# Mutating a nanobody against a cyanobacterial calcium-binding protein

The target is a calcium-binding protein from Cyanophyceae, possibly a single domain of it: MGEDRITDFDIERDIILINRTTFTAIDSGDSFENVFATVTSNNDAATEDAVIVYNTDNGNLFYNQNGSDAGLGSGGVFVTLDNAPVVDADNFSFVG

The starting nanobody, numbered sequentially along the chain: QVQLQESGGGLVQAGGSLRLSCAASGGTSPPYVVAWFRQAPGKAREFAAGIDLYEGKTDYEDSVKGRFTISRDNAKNTMYLQMNSLKPEDTAVYYCAATANYGVVRLSDENEYDYWGKGTQVTVSS

Backbone model:
């Protein structure tokens, strides 16, 4: 429960580690800008092509397993950054 | 499961350099993040430097920034800490630490780390 919600994410210190063996829609050659997008509503996350979608209004991070297909496939919210910080490539590391 | 072995500690004059190594072995999955912590006599253990082993993002404690460099050798599953311009205040036992957890990680938070080495002594004489 607490591991799924981060109340004090620090954009200068914290890293979001994304395990490619779990998030299999992310290929090892993909650039961050091709796999990440932001939205301002949860409903919009389901229509994004990007594999990782961030709702800048509420801090939800979505795994969009099926890309541009309708819905999120087997994905969904995997972590919430309660302080809804501005995040970018420096805050992510793809591992696995 | 994962075992960490530090090496490279010793006695050095102020202004000198040392290079510490941390070799990881065992376990069913390799660690994703490794770090060095240090503990001077009579003080709490503190973060020195950390690195994620896949993309190489780093963090450093302010007092070592610019003097210490953490790096990795993916082929040898080994992390290094290059320590330059050493000061007597750097005297401590240096511990290697690692985790294979994913999600949100703060490299400087000692509670992130599941596996710890036994430590290697660094002594900087004036």
């Amino acid at each position: 429960m607490g591991e799924d919600r981060i109340t004090d994410f620090d954009i200068e210190r914290d890293i979001i580690l994304i395990n490619r063996t779990t998030f299999t829609a992310i290929d090892s050659g993909d650039s961050f800008e091709n796999v990440f997008a932001t939205v301002t509503s949860n409903n919009d996350a389901a229509t994004e092509d990007a594999v990782i979608v961030y709702n800048t209004d509420n801090g939800n991070l979505f795994y969009n397993q099926n890309g541009s297909d309708a819905g999120l496939g087997s994905g969904g919210v995997f972590v919430t950054l309660d302080n809804a910080p501005v995040v970018d490539a420096d805050n992510f590391s793809f591992v696995g | 499961q994962v075992q960490l072995q530090e090496s490279g500690g010793g006695l050095v004059q102020a202004g000198g350099s040392l290079r510490l190594s941390c070799a990881a072995s065992g376990g069913t999955s390799p660690p994703y993040v490794v770090a060095w912590f240090r503990q001077a006599p009579g003080k709490a253990r503190e973060f020195a430097a950390g690195i994620d082993l896949y993309e190489g993002k780093t963090d450093y404690e302010d007092s070592v920034k610019g003097r210490f460099t953490i790096s990795r050798d993916n082929a040898k599953n080994t992390m290094y800490l290059q320590m330059n311009s050493l000061k007597p205040e750097d005297t401590a036992v240096y511990y290697c630490a690692a985790t294979a957890n994913y999600g949100v990680v703060r490299l400087s938070d000692e509670n992130e780390y599941d596996y710890w080495g036994k430590g290697t002594q660094v002594t900087v004489s004036s």

All structures and effects on binding here are computational predictions, not measurements.

## 1. Positions 59, 102 and 103

Q: What happens with D to L at position 59, Y to L at 102 and G to P at 103?

A: The variant ranks lower than the starting design, our baseline. Leucine cannot keep D59's salt bridge to target R13. The pose shifts, and the backbone hydrogen bond from binder position 103 moves from target L17 to N19. No single mutation can be blamed.

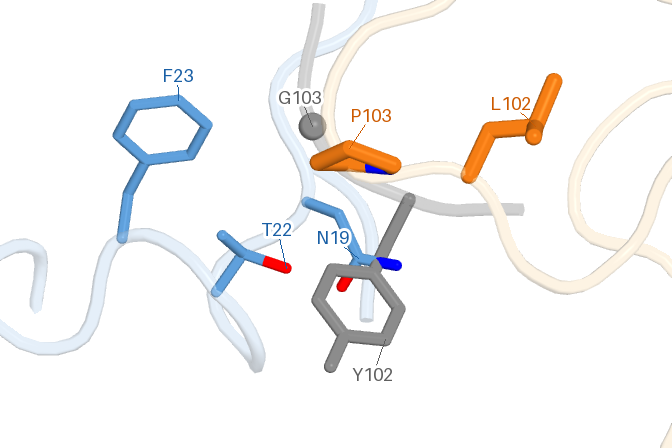
G103P and Y102L near target N19, T22 and F23, with the old binder laid onto the new pose (old side chains gray, new orange, target blue). The close-ups each come from a single predicted structure, whose polar contacts are dashed; some don't hold up in repeat predictions, and the text doesn't count them.

## 2. Positions 54, 106 and 107

Q: How about Y to G at position 54, R to I at 106 and L to I at 107?

A: This ranks far lower, with no reliable pose. The mutations remove the ring lying against target V95 and G96, erase the salt bridge to target D14 and reshape the side chain touching target I15. Any of these could matter.

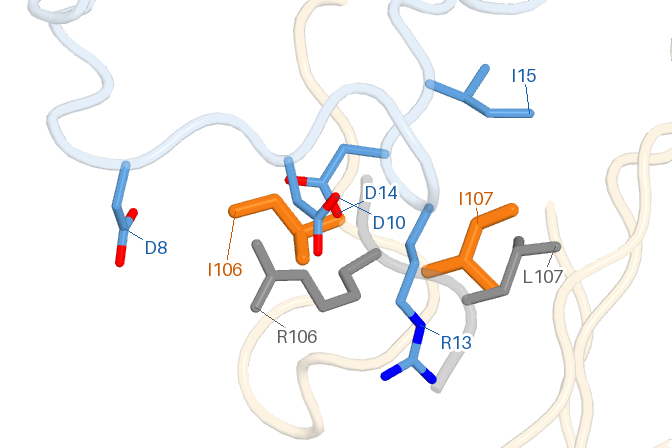
R106I and L107I beside target R13, D14 and I15.

## 3. Position 106

Q: What does R to K at position 106 do?

A: It is predicted to be harmful. Lysine keeps the salt bridge to target D14 and adds one to D8, but loses arginine's packing against R13. Positive charge alone seems insufficient, and arginine's broad, flat tip may fit better.

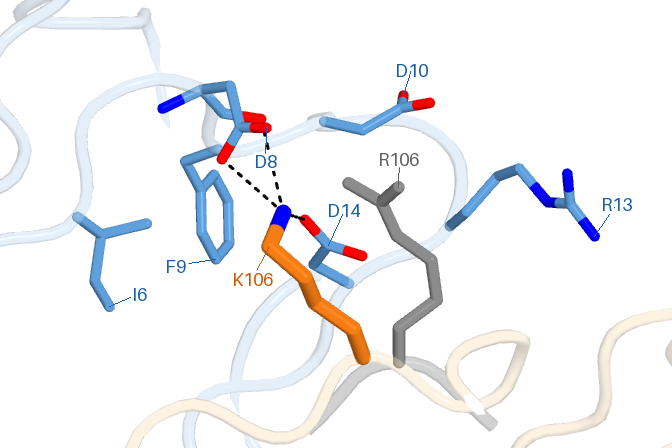
R106K among target D8, R13 and D14.

## 4. Position 103

Q: And G to S at position 103?

A: The variant ranks far lower, and the model cannot place it confidently. In the baseline, G103 in CDR3 hydrogen-bonds backbone to backbone with target L17. A side chain may crowd that pairing or disfavor a conformation glycine adopts easily.

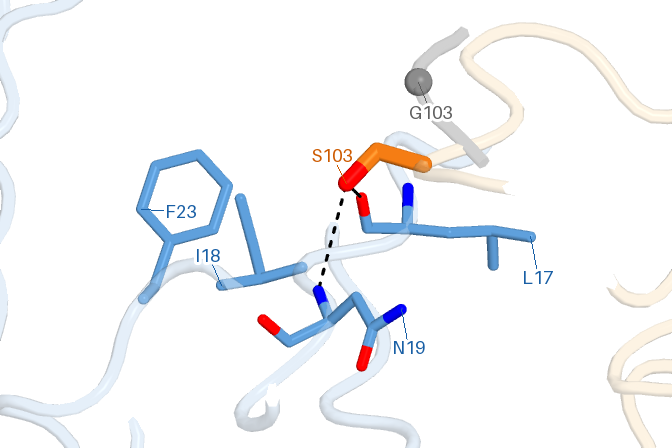
G103S near target L17, I18 and N19.

## 5. Position 104

Q: What comes of V to L at position 104?

A: The mutation is predicted to be very harmful. Leucine touches target I6, F9 and D14 just as valine does, while binder R106 trades packing on target R13 for a salt bridge to D8. These contacts don't explain so large a drop.

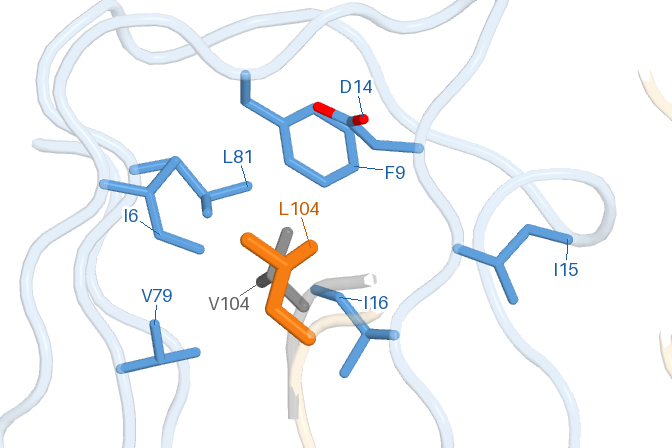
V104L beside target I6, F9 and D14.

## 6. Positions 32, 52 and 105

Q: What about Y to F at position 32, D to E at 52 and V to I at 105?

A: Together they are predicted to be helpful, and become the baseline. F32 in CDR1 gives up a hydrogen bond to target N19 and packs against N19, V95 and G96. The longer E52 in CDR2 keeps its hydrogen bond to target S93 and now also rests against it. I105 preserves valine's contacts with target I15 and L17. Snugger packing may explain the gain, but the credit belongs to the set.

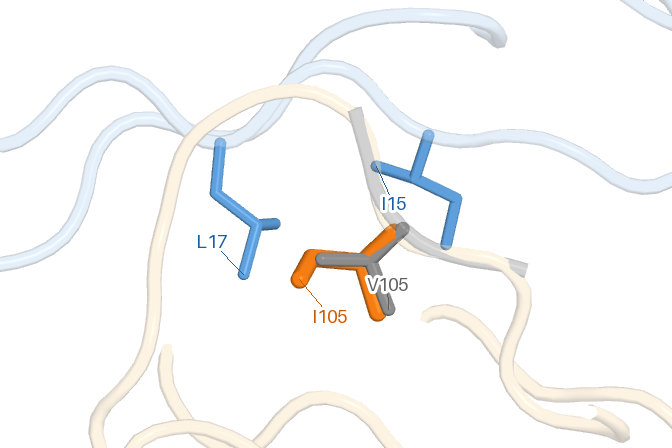
V105I next to target I15 and L17.

## 7. Positions 32, 57 and 103

Q: How do F to V at position 32, K to R at 57 and G to S at 103 fare?

A: They rank far lower, without a trustworthy pose. The mutations replace the ring on target V95 and the lysine bonded to target F92 and S93. Serine at 103 was very damaging alone, so it may be enough to explain this.

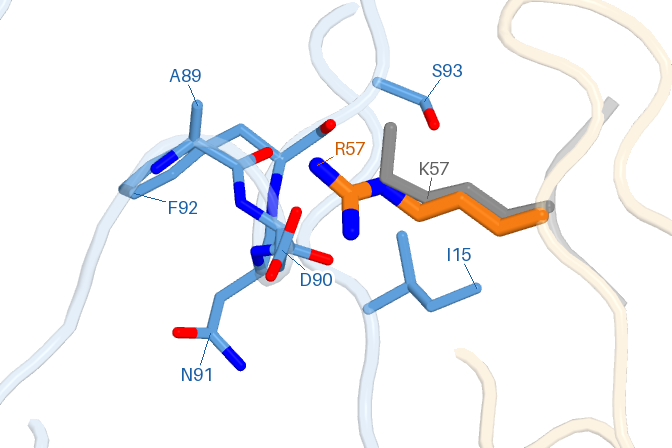
K57R near target I15, D90, F92 and S93, with the variant laid onto the earlier pose.

## 8. Position 106

Q: What follows from R to H at position 106?

A: A large predicted drop. Histidine hydrogen-bonds to target D14, but the salt bridge and the packing on R13 disappear. Short and mostly neutral, it probably suits this acidic patch poorly.

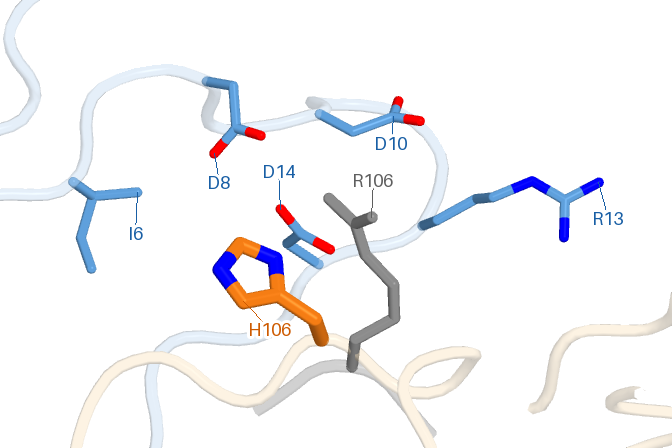
R106H near target D8, R13 and D14.

## 9. Positions 32, 52 and 105

Q: What happens with F to V at position 32, E to D at 52 and I to V at 105?

A: The combination is predicted to be harmful. V32 only grazes target L17, leaving the ring's contacts with N19, V95 and G96 unmade. D52 still bonds to target S93 but no longer packs there, and V105 keeps isoleucine's contacts. Lost packing is a plausible cause.

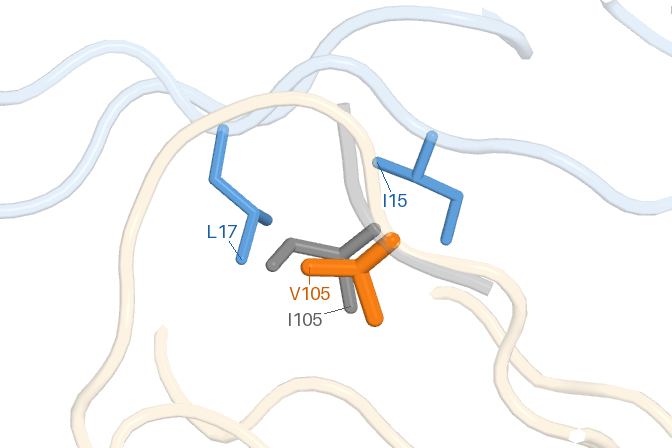
I105V beside target I15 and L17.

## 10. Positions 52, 54 and 106

Q: And E to D at position 52, Y to L at 54 and R to S at 106?

A: This variant falls far below the baseline and has no dependable pose. Serine cannot form a salt bridge with target D14, a likely problem given the histidine result. The changes facing target S93 and V95 may also contribute.

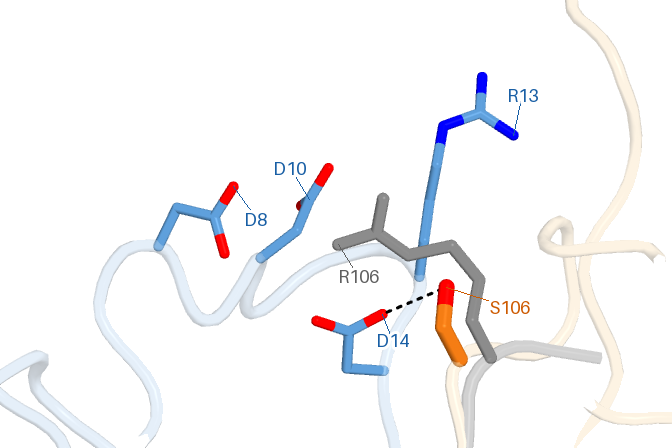
R106S near target D8, R13 and D14.

## 11. Position 107

Q: What does L to Y at position 107 do?

A: It ranks higher and is carried forward. Tyrosine keeps leucine's packing on target I15 and adds a backbone-to-backbone hydrogen bond with R13. Binder Y60 also gains a backbone hydrogen bond to R13, and R106 a salt bridge to target D8. The ring may seat CDR3 so that its backbone pairing extends further.

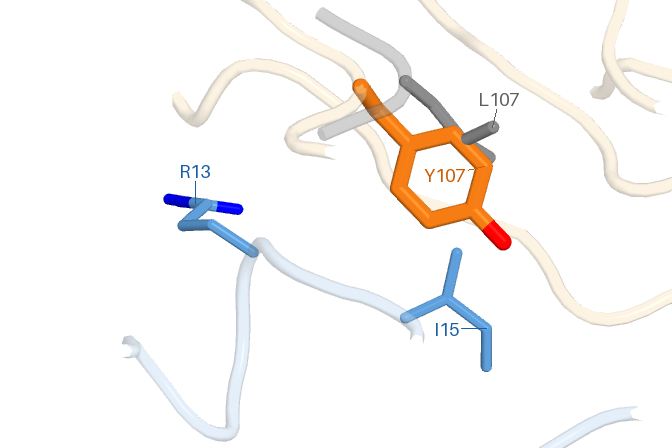
L107Y beside target R13 and I15.

## 12. Position 104

Q: How about V to I at position 104?

A: It is predicted to be harmless but no help, so valine stays. Isoleucine keeps target I6 and F9 and also reaches D4, R5 and V79, to no evident benefit. Unlike leucine, it shares valine's branching next to the backbone, which favors extended strands and may explain why it is tolerated.

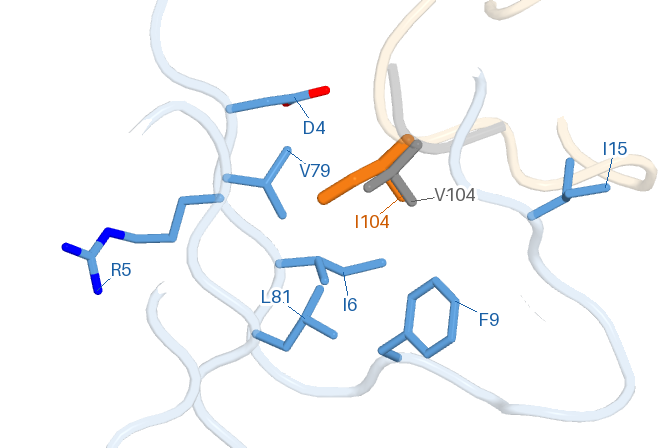
V104I among target D4, R5, I6, F9 and V79.

## 13. Position 102

Q: What comes of Y to I at position 102?

A: The ranking is about the same, and the baseline stands. Tyrosine now packs on target L17 and N19 and hydrogen-bonds to T22, while isoleucine touches only N19. The ring appears dispensable.

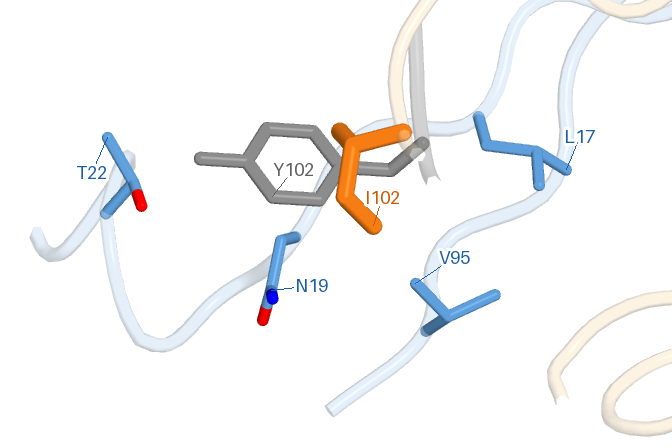
Y102I near target L17, N19 and T22.

## 14. Position 102

Q: And Y to D at position 102?

A: This is predicted to be helpful and becomes the baseline. Aspartate drops the L17 and T22 contacts but hydrogen-bonds to target N19 while still packing against it. Binder F32 also picks up target L17. A compact hydrogen-bond acceptor seems to suit N19's amide better than a greasy side chain.

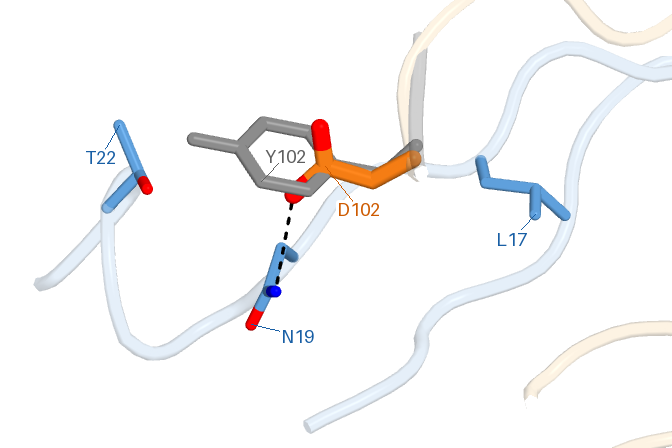
Y102D beside target L17, N19 and T22.

## 15. Positions 54, 55 and 59

Q: What about Y to E at position 54, E to R at 55 and D to N at 59?

A: The variant ranks lower. E54 merely brushes the target where tyrosine lay against V95 and G96. N59 hydrogen-bonds to target R13 but loses the salt bridge. R55 swaps a bond to the target's F94 backbone for bonds to the A89 and F92 backbone, plus a salt bridge to D90. Binder K57 loses those same backbone partners, so arginine may simply displace it.

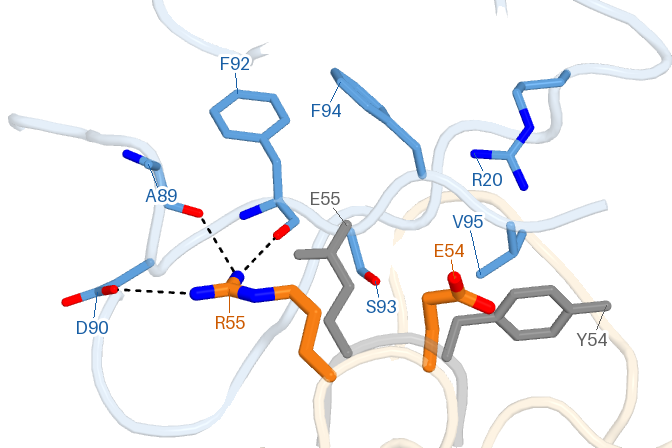
E55R and Y54E near target D90, F92, F94 and V95.

## 16. Positions 54, 55 and 102

Q: How do Y to F at position 54, E to R at 55 and D to N at 102 fare?

A: They are predicted to be harmful. F54 keeps target V95 but loses G96, and N102 loses the hydrogen bond to target N19. R55 again takes over K57's bonds to target A89 and F92. That repetition makes arginine a suspect, though it is never tested alone.

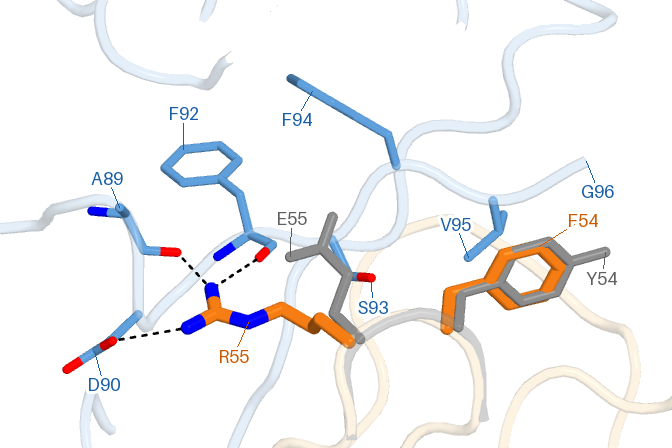
E55R and Y54F near target A89, D90, F92 and V95.

## What this target wants

The best design is variant 14, which ranks far above the start and has a confidently predicted interface. It carries Y to F at position 32, D to E at 52, Y to D at 102, V to I at 105 and L to Y at 107.

Its sequence: QVQLQESGGGLVQAGGSLRLSCAASGGTSPPFVVAWFRQAPGKAREFAAGIELYEGKTDYEDSVKGRFTISRDNAKNTMYLQMNSLKPEDTAVYYCAATANDGVIRYSDENEYDYWGKGTQVTVSS

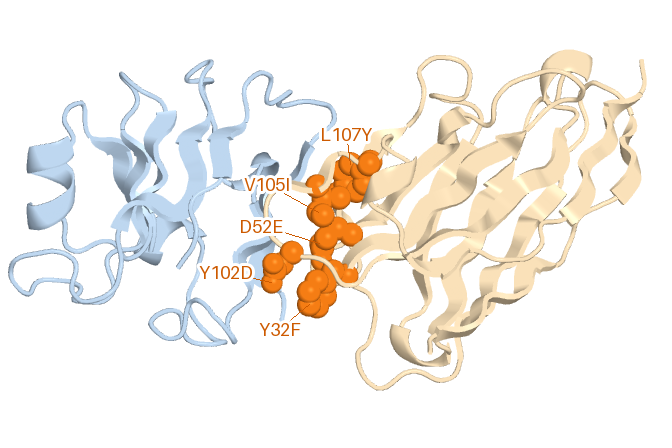
The final complex, with the target pale blue, the binder pale orange and side chains that differ from the start as orange spheres.

The predictions favor a CDR3 that pairs like a strand with the target, binder G103, I105 and Y107 bonding to the backbone of target L17, I15 and R13. On this loop they prefer aspartate at 102 for target N19, glycine at 103, valine or isoleucine at 104 against I6 and F9, arginine at 106 for D8 and D14, and tyrosine at 107 over I15.

Elsewhere, the evidence comes from combined mutations and is less certain. It favors binder rings at 32 and 54 against target V95 and G96, glutamates at 52 and 55 by S93, lysine at 57 for the A89 and F92 backbone, and aspartate at 59 opposite R13.

The predictions argue against serine at 103, leucine at 104, lysine or histidine at 106 and, more tentatively, arginine at 55. Extra contacts alone do not guarantee a higher rank.